# Mutating a minibinder against a bacterial Rieske domain protein

The target was a bacterial Rieske domain-containing protein, or possibly one domain of it: MGVSYIPVCRLGEIAAGELKPIEIGDRQLLLVQVDGGYAAFARECPHEAADLATGVVEGSRVRCANHGYCFDLTTGECQLPKGGPPLTTLPVEVRGEEICIKLEW

Its site consisted of strands bearing nonpolar side chains, bordered by loops and charged residues. The starting design was a helical minibinder of 94 residues: NREARRLGREVARLQAQYPGDERALREVRELFAELERIGREDPGAYLPFYREMLRYTRDPRIRRQLESILRNPRQAEAMLQYLQHEIERAIERQ

Predicted starting complex, target first:
């Protein structure tokens, strides 16, 4: 079993409130600043596949522009509506001046 | 890097001629291991490998992965580890 740290962004290259597109292989993701660090999550909303890049980051949550689904970026839990489909999130770790996605395999 | 480009052509050839073949998958695994050894001494070898591989690869999924790596050159070394994992999974499915 192993771990890969995939660099996706340098410190300072992402602004507050920015939903920054990143990619790892064929995975399309978004990176955002949150209180206490960074969050990475699937770009496709789990409800009807809307593009979350068009949404809004509110604290540690993202709100989809399409139907207003709201997700906790720490847990992936759909909080509005409660019990909705979860958002896939990936662990983020800052290593030196790089923001990295941690992939376990 | 001439050797890295050769390795890229060979991987692309094996994937095209013997898709899903277990022996070809194991050979690709060994070619990835050789690239890792070269890249440990010369990190500049990774991008020529991927670029050369892309020139000869026809599989749309593999092409999309290679194009993403080339758009994200800082990921080049880490993505080899990911690809090595993928080849191990493919061998296990045989």
């Amino acid at each position: 079993m192993g771990v890969s740290y995939i660099p996706v962004c340098r410190l300072g290259e992402i602004a507050a409130g920015e939903l920054k597109p990143i990619e790892i292989g064929d995975r399309q993701l978004l990176l955002v600043q949150v209180d206490g660090g960074y969050a990475a999550f699937a770009r496709e909303c789990p409800h009807e596949a809307a593009d979350l890049a068009t949404g809004v980051v509110e604290g540690s949550r993202v709100r989809c522009a399409n139907h207003g689904y709201c997700f906790d970026l720490t847990t992936g839990e759909c909080q509005l509506p409660k019990g909705g489909p979860p958002l896939t999130t990936l662990p983020v770790e800052v290593r030196g001046e790089e923001i990295c996605i941690k992939l376990e395999w | 890097n001439r050797e890295a480009r050769r390795l890229g052509r060979e991987v692309a050839r094996l994937q095209a001629q013997y898709p899903g073949d277990e022996r070809a998958l194991r050979e690709v695994r060994e070619l990835f291991a050789e690239l890792e050894r070269i890249g440990r001494e010369d990190p500049g070898a990774y991008l020529p490998f991927y670029r050369e591989m892309l020139r000869y690869t026809r599989d749309p999924r593999i092409r999309r992965q290679l194009e993403s790596i080339l758009r994200n050159p800082r990921q080049a070394e880490a993505m080899l580890q990911y690809l090595q994992h993928e080849i191990e999974r493919a061998i296990e499915r045989q």

All structures and binding effects described here came from prediction, and none was measured at the bench.

Initially, the binder's Ser68 and Arg71 (helix 4) and Asn72 (the following loop) gathered around target Glu23. Helix 5 ran across target Ile6, Pro7, Ile24 and Trp105. Each mutant was built on and compared with the working design, the best one so far. Mutations always refer to the binder.

1. Tyr82His moved predicted binding sharply upward. The helix 5 tyrosine had only grazed target Arg27 and Leu103, whereas histidine settled against Leu103 and Trp105. Elsewhere, binder Arg74 left the repulsive neighborhood of target Arg10 and formed a salt bridge with Glu13. These gains apparently outweighed lost hydrogen bonds to target Ser4 and Pro7. This mutant became the working design.

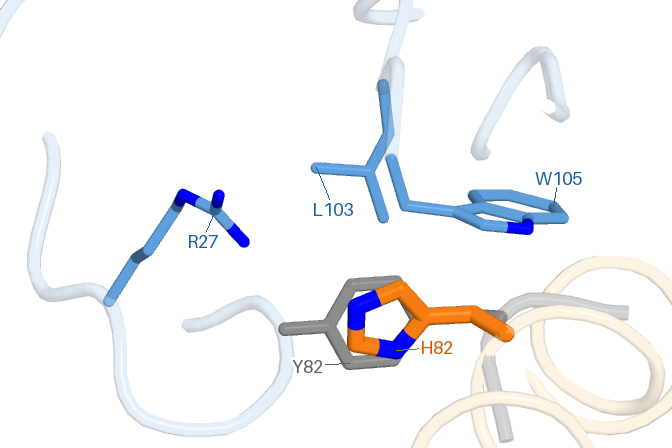
Tyr82His is shown with the old side chain gray, the new one orange, and target Arg27, Leu103 and Trp105 blue. Throughout, dashed lines are the polar contacts of just the one model drawn; some don't hold up in repeat predictions, and the text doesn't count them.

2. Making Ala78Leu, Gln81Arg and His85Leu together was predicted to compromise binding severely. On helix 5, Ala78 had rested on target Ile6, its backbone hydrogen-bonded to Ser4, while the other two lay against target Trp105. The mutant could not be placed reliably, so crowding by the larger Leu78 was only one possible cause.

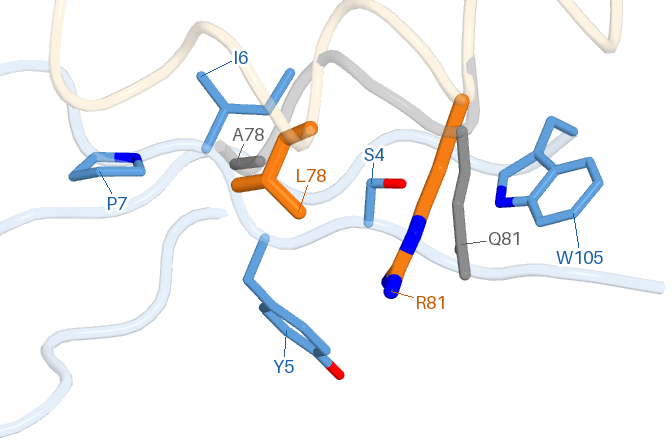
Ala78Leu and Gln81Arg appear with target Ser4, Ile6 and Trp105.

3. The Arg71Glu, Gln75Arg, Met79Val mutant was a far weaker predicted binder than the working design. The original residues had supplied, respectively, a salt bridge to target Glu23, a hydrogen bond to its backbone, and nonpolar contact with target Ile6, Ile24 and Leu103. No dependable complex emerged. A glutamate facing Glu23 should be repelled, but its share of the loss was unknown.

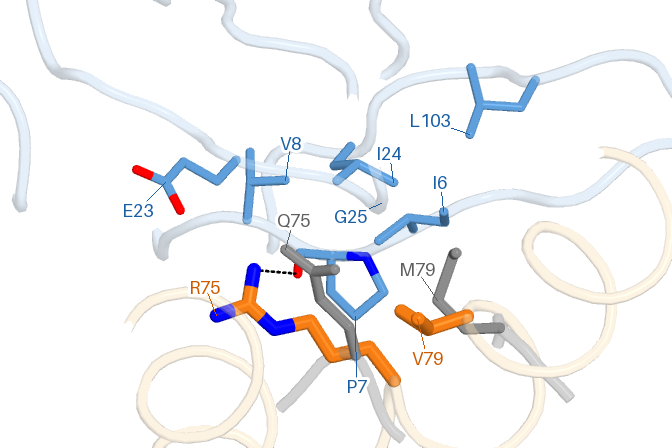
Gln75Arg and Met79Val appear with target Ile6, Glu23, Ile24 and Leu103.

4. Versus the working design, Gln65Glu with Arg74Trp and Met79Ile was predicted to bind far worse. Glu65 brought negative charge near target Asp26. Trp74 gave up the salt bridge to target Glu13 and only brushed Pro7. Ile79, shorter than methionine, kept target Ile6 but lost Ile24 and Leu103. Any of these could have contributed.

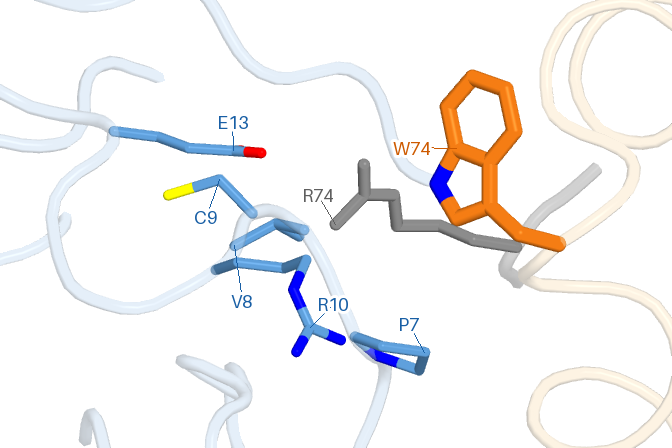
Arg74Trp appears with target Pro7, Val8, Cys9 and Glu13.

5. When Gln81Pro was applied, predicted binding stayed about flat. Proline leaned on target Trp105 as glutamine had, although binder Gln65 lost contact with target Gly25. Proline often disturbs helices, yet this spot in helix 5 seemed to tolerate it. The working design remained unchanged.

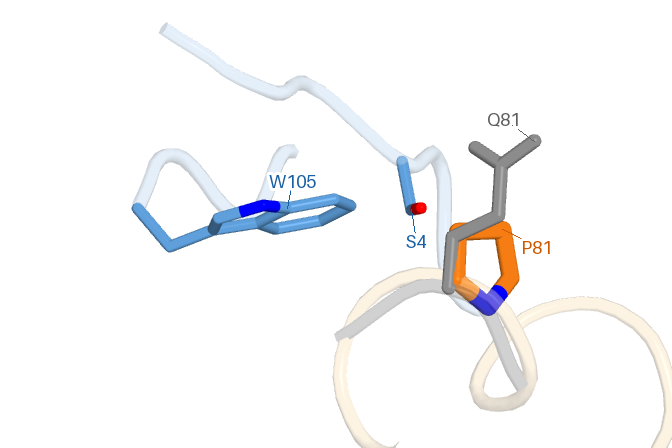
Gln81Pro appears with target Ser4 and Trp105.

6. Gln65Leu sent predicted binding in no clear direction. This helix 4 glutamine had rested against target Gly25, in a loop, and leucine hardly reached it. That contact therefore seemed to contribute little.

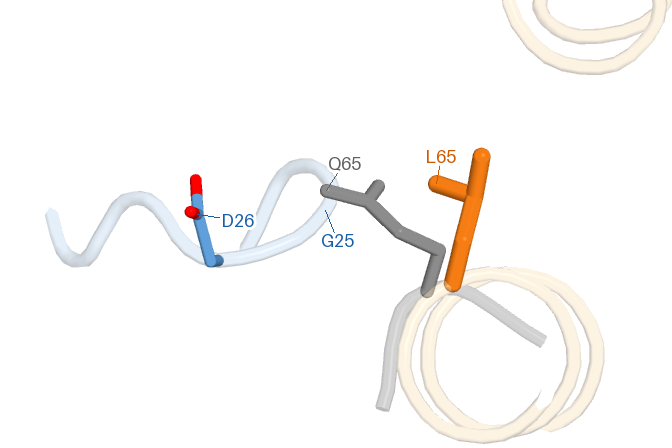
Gln65Leu appears with target Gly25 and Asp26.

7. Making Ser68Glu was expected to compromise binding badly. The helix 4 serine had nestled against target Glu23 and Gly25, hydrogen-bonding to the Gly25 backbone. Glutamate bonded to the backbone of target Asp26 instead and put its charge near Glu23. Repulsion and added bulk were both plausible causes.

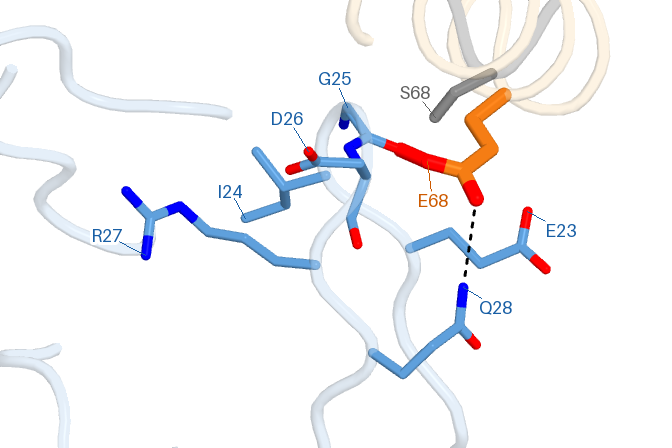
Ser68Glu appears with target Glu23, Gly25 and Asp26.

8. The Gln65Phe mutant was a weaker predicted binder than the working design. Phenylalanine still met target Gly25, so the local contact did not explain the decline. Farther away, binder Met79 lost target Leu103, and the hydrogen bond to target Ser4 passed from binder Ala78 to His82, suggesting that the ring had shifted the binder's seating.

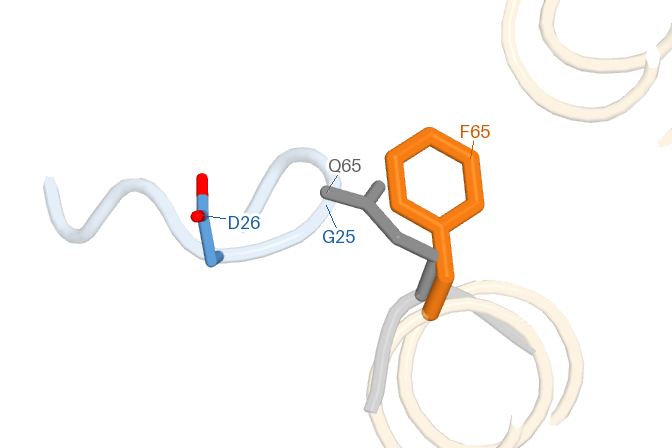
Gln65Phe appears with target Gly25 and Asp26.

9. Against the working design, Arg61Pro with Arg74Met and Gln75Phe bound far worse in the prediction. Arg61 had only skimmed target Asp26, though proline could have strained helix 4. The other mutations removed the charge paired with target Glu13 and the amide suited to the Glu23 backbone. With no trustworthy arrangement of the complex, these explanations remained conjecture.

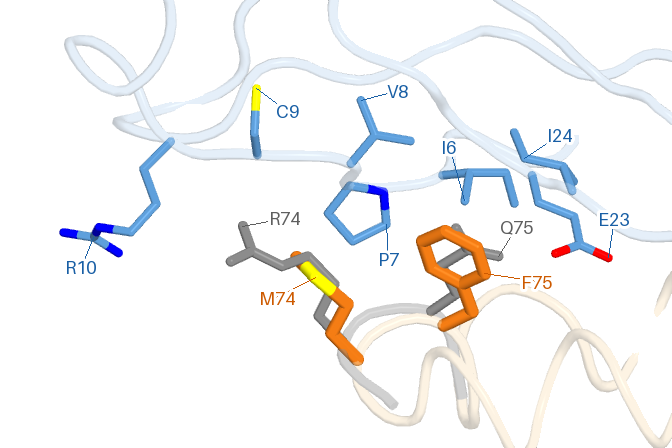
Gln75Phe and Arg74Met appear with target Ile6, Pro7 and Glu23.

10. When Ser68Leu was applied, computed binding went steeply down. Leucine touched target Gly25 and Asp26 but lacked serine's hydrogen bond, and binder Asn72 lost its bond to target Glu23. Since both a neutral and a charged replacement had fared badly, the position probably needed serine's small size, its hydroxyl, or both.

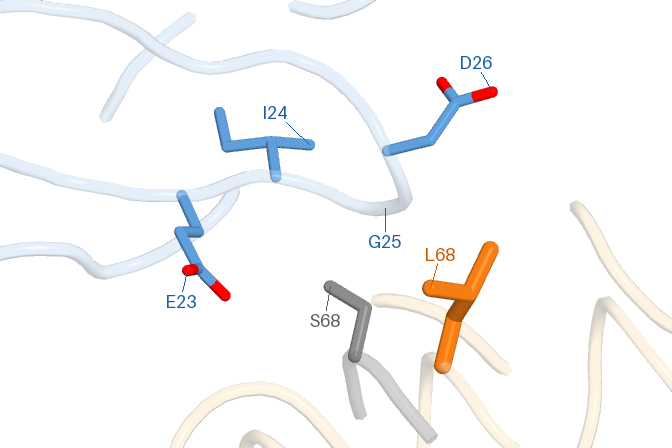
Ser68Leu appears with target Glu23, Gly25 and Asp26.

11. Gln75Phe turned predicted binding sharply downward. Early in helix 5, glutamine had both covered target Ile6 and hydrogen-bonded to the Glu23 backbone. The mutant had no convincing placement, but this single mutation sufficed for a large loss, perhaps because a bulky ring could not satisfy that backbone group.

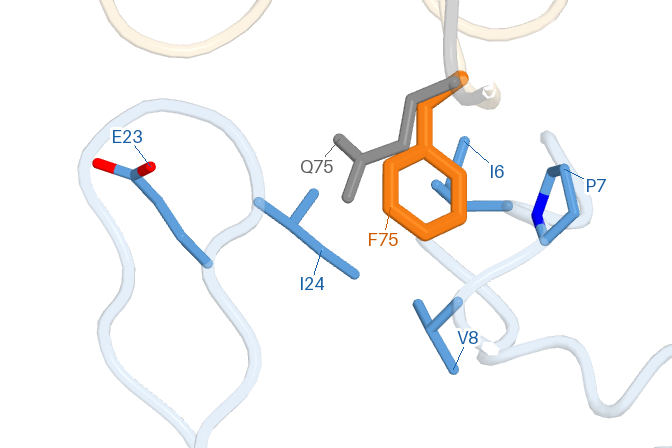
Gln75Phe, laid onto the earlier design's pose, appears with target Ile6, Pro7 and Glu23.

12. Making Gln65Asn was predicted to leave binding essentially untouched. The shorter amide made only glancing contact with target Gly25 and Asp26. As with leucine, loosening this contact seemed to cost little.

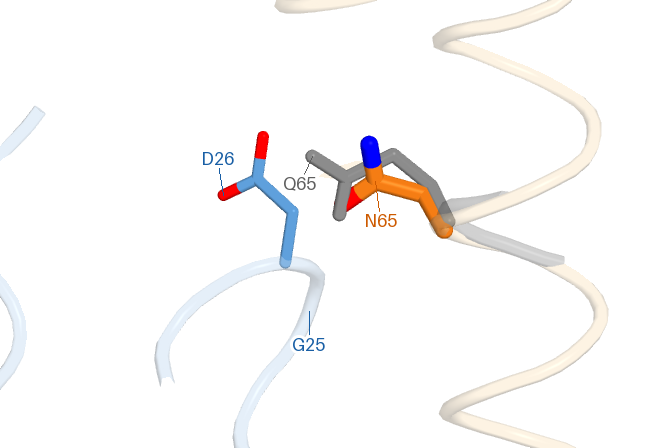
Gln65Asn appears with target Gly25 and Asp26.

13. The Arg71His, Gln81Ile, His82Tyr mutant was a much weaker predicted binder than the working design. Arg71 had paired with target Glu23, while the other two had together covered target Leu103 and Trp105. The new contacts could not be established. Histidine, short and mostly neutral, would replace arginine poorly in a salt bridge, but that mutation was not isolated.

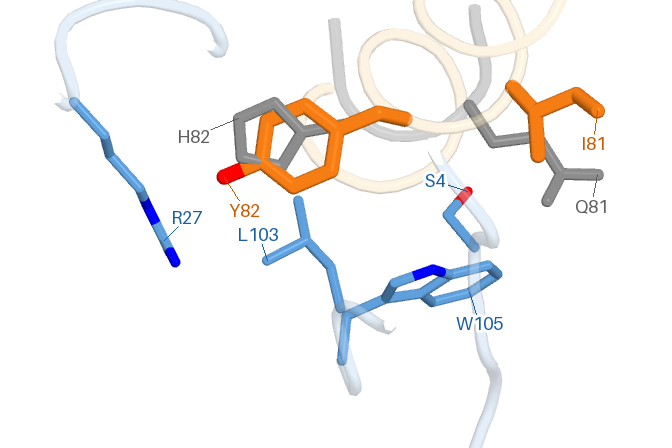
His82Tyr and Gln81Ile appear with target Leu103 and Trp105.

14. Versus the working design, Asn72His was predicted to bind about equally well. Histidine in this loop preserved the hydrogen bond to target Glu23 and also pressed against that residue. Binder Arg74, however, lost target Val8 and approached the like-charged Arg10, possibly offsetting any benefit. The mutation was not kept.

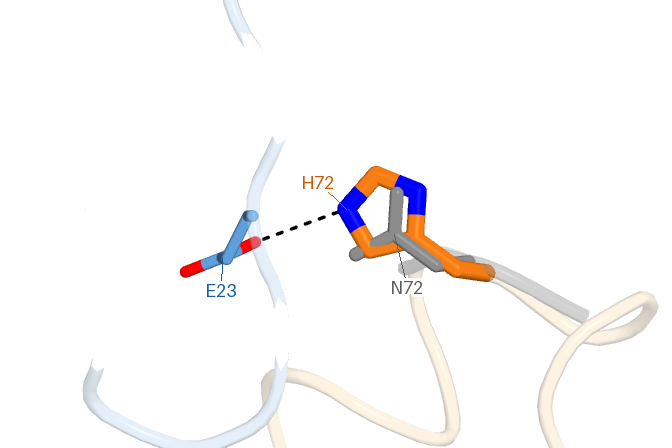
Asn72His appears with target Glu23.

15. When Arg61His, Gln81Pro and His82Tyr were applied, predicted binding went up. His61 remained at the fringe of target Asp26, Pro81 lay on target Trp105, and Tyr82 met target Leu103 and Trp105, as the starting tyrosine had not fully done. These contacts matched those of the working design, so they neither explained the gain nor singled out a mutation. All three were carried forward.

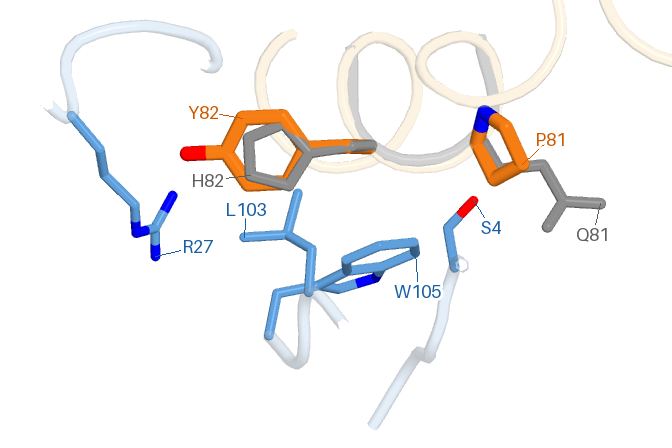
His82Tyr and Gln81Pro appear with target Leu103 and Trp105.

16. Gln65Tyr, Arg74Val and Gln75Arg together drove predicted binding far below that of the new working design. Tyr65 added contact with target Asp26, and Arg75 hydrogen-bonded to the backbones of target Pro7 and Glu23. Val74, however, kept only target Pro7, losing the salt bridge, while binder Ser68 and Asn72 loosened their hold around target Glu23. New hydrogen bonds to target Asp26 and Arg27 apparently could not compensate.

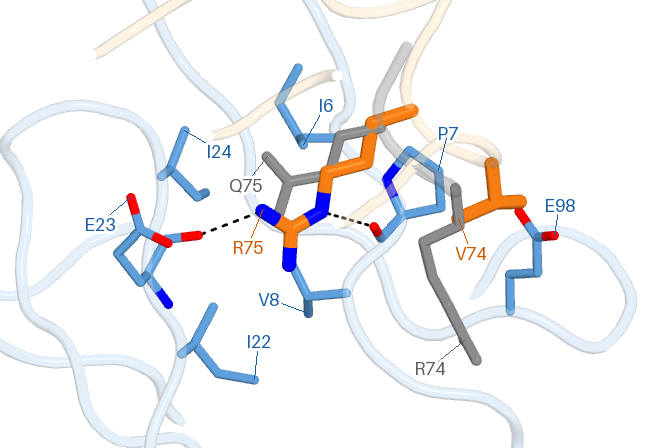
Gln75Arg and Arg74Val appear with target Ile6, Pro7 and Glu23.

17. Making Arg74Lys, Gln75Ser and Ala78Leu was predicted to compromise binding greatly. Lys74 retained the positive charge but found no stable partner, Ser75 scarcely reached target Ile6, and Leu78 met target Pro7 instead of Ser4 and Ile6. Binder Gln65 gained hydrogen bonds to target Asp26, but the losses along helix 5 probably mattered more.

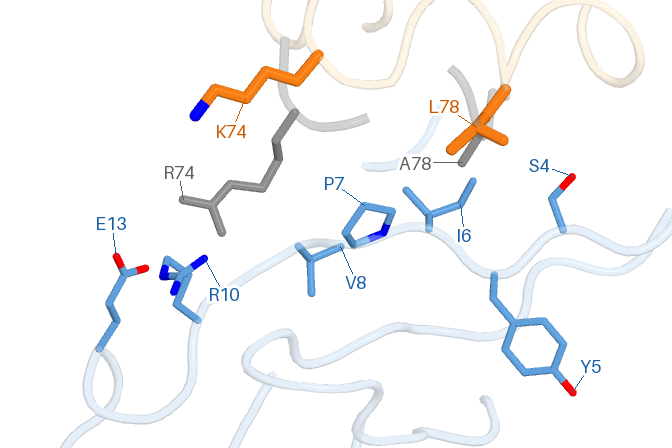
Ala78Leu and Arg74Lys appear with target Ser4, Ile6, Pro7 and Glu13.

The best design overall was mutant 15, predicted to bind far better than the start, with a confidently modelled interface. Because position 82 had returned to tyrosine, it differed from the start only by Arg61His and Gln81Pro: NREARRLGREVARLQAQYPGDERALREVRELFAELERIGREDPGAYLPFYREMLRYTRDPHIRRQLESILRNPRQAEAMLPYLQHEIERAIERQ

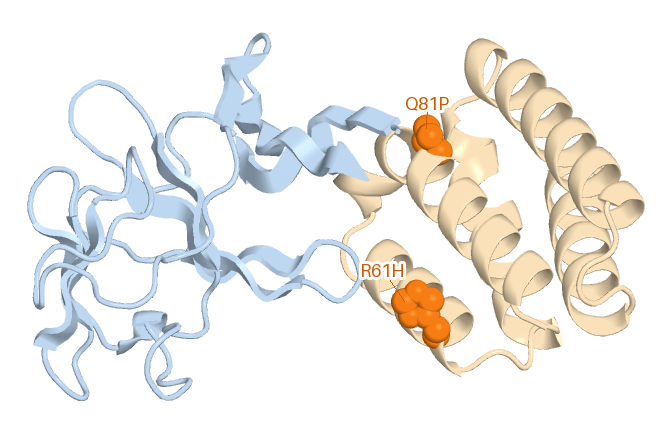
The final complex is shown with the target pale blue, the binder pale orange, and the side chains of Arg61His and Gln81Pro as orange spheres.

The predictions favored a binder with a polar grip around target Glu23 and Gly25: a small hydrogen-bonding serine at 68, a positive arginine at 71, asparagine or histidine at 72, and glutamine at 75. Single mutations gave the clearest support for Ser68 and Gln75.

Along helix 5, they favored Arg74 stretched over target Pro7, Val8 and Cys9 toward Glu13, a small Ala78 against target Ile6, and a long nonpolar Met79 reaching target Ile24 and Leu103. These preferences, like that for Arg71, were inferred from combined mutations. Rings at binder positions 81, 82 and 85 covered target Trp105, with either histidine or tyrosine serving at 82.

Binder position 65 tolerated leucine and asparagine but fared worse with phenylalanine. The predictions also argued against bulk at 68, an aromatic ring at 75, acidic residues facing target Glu23 or Asp26, and trading the helix 5 contacts for extra hydrogen bonds to the target's Asp26 loop.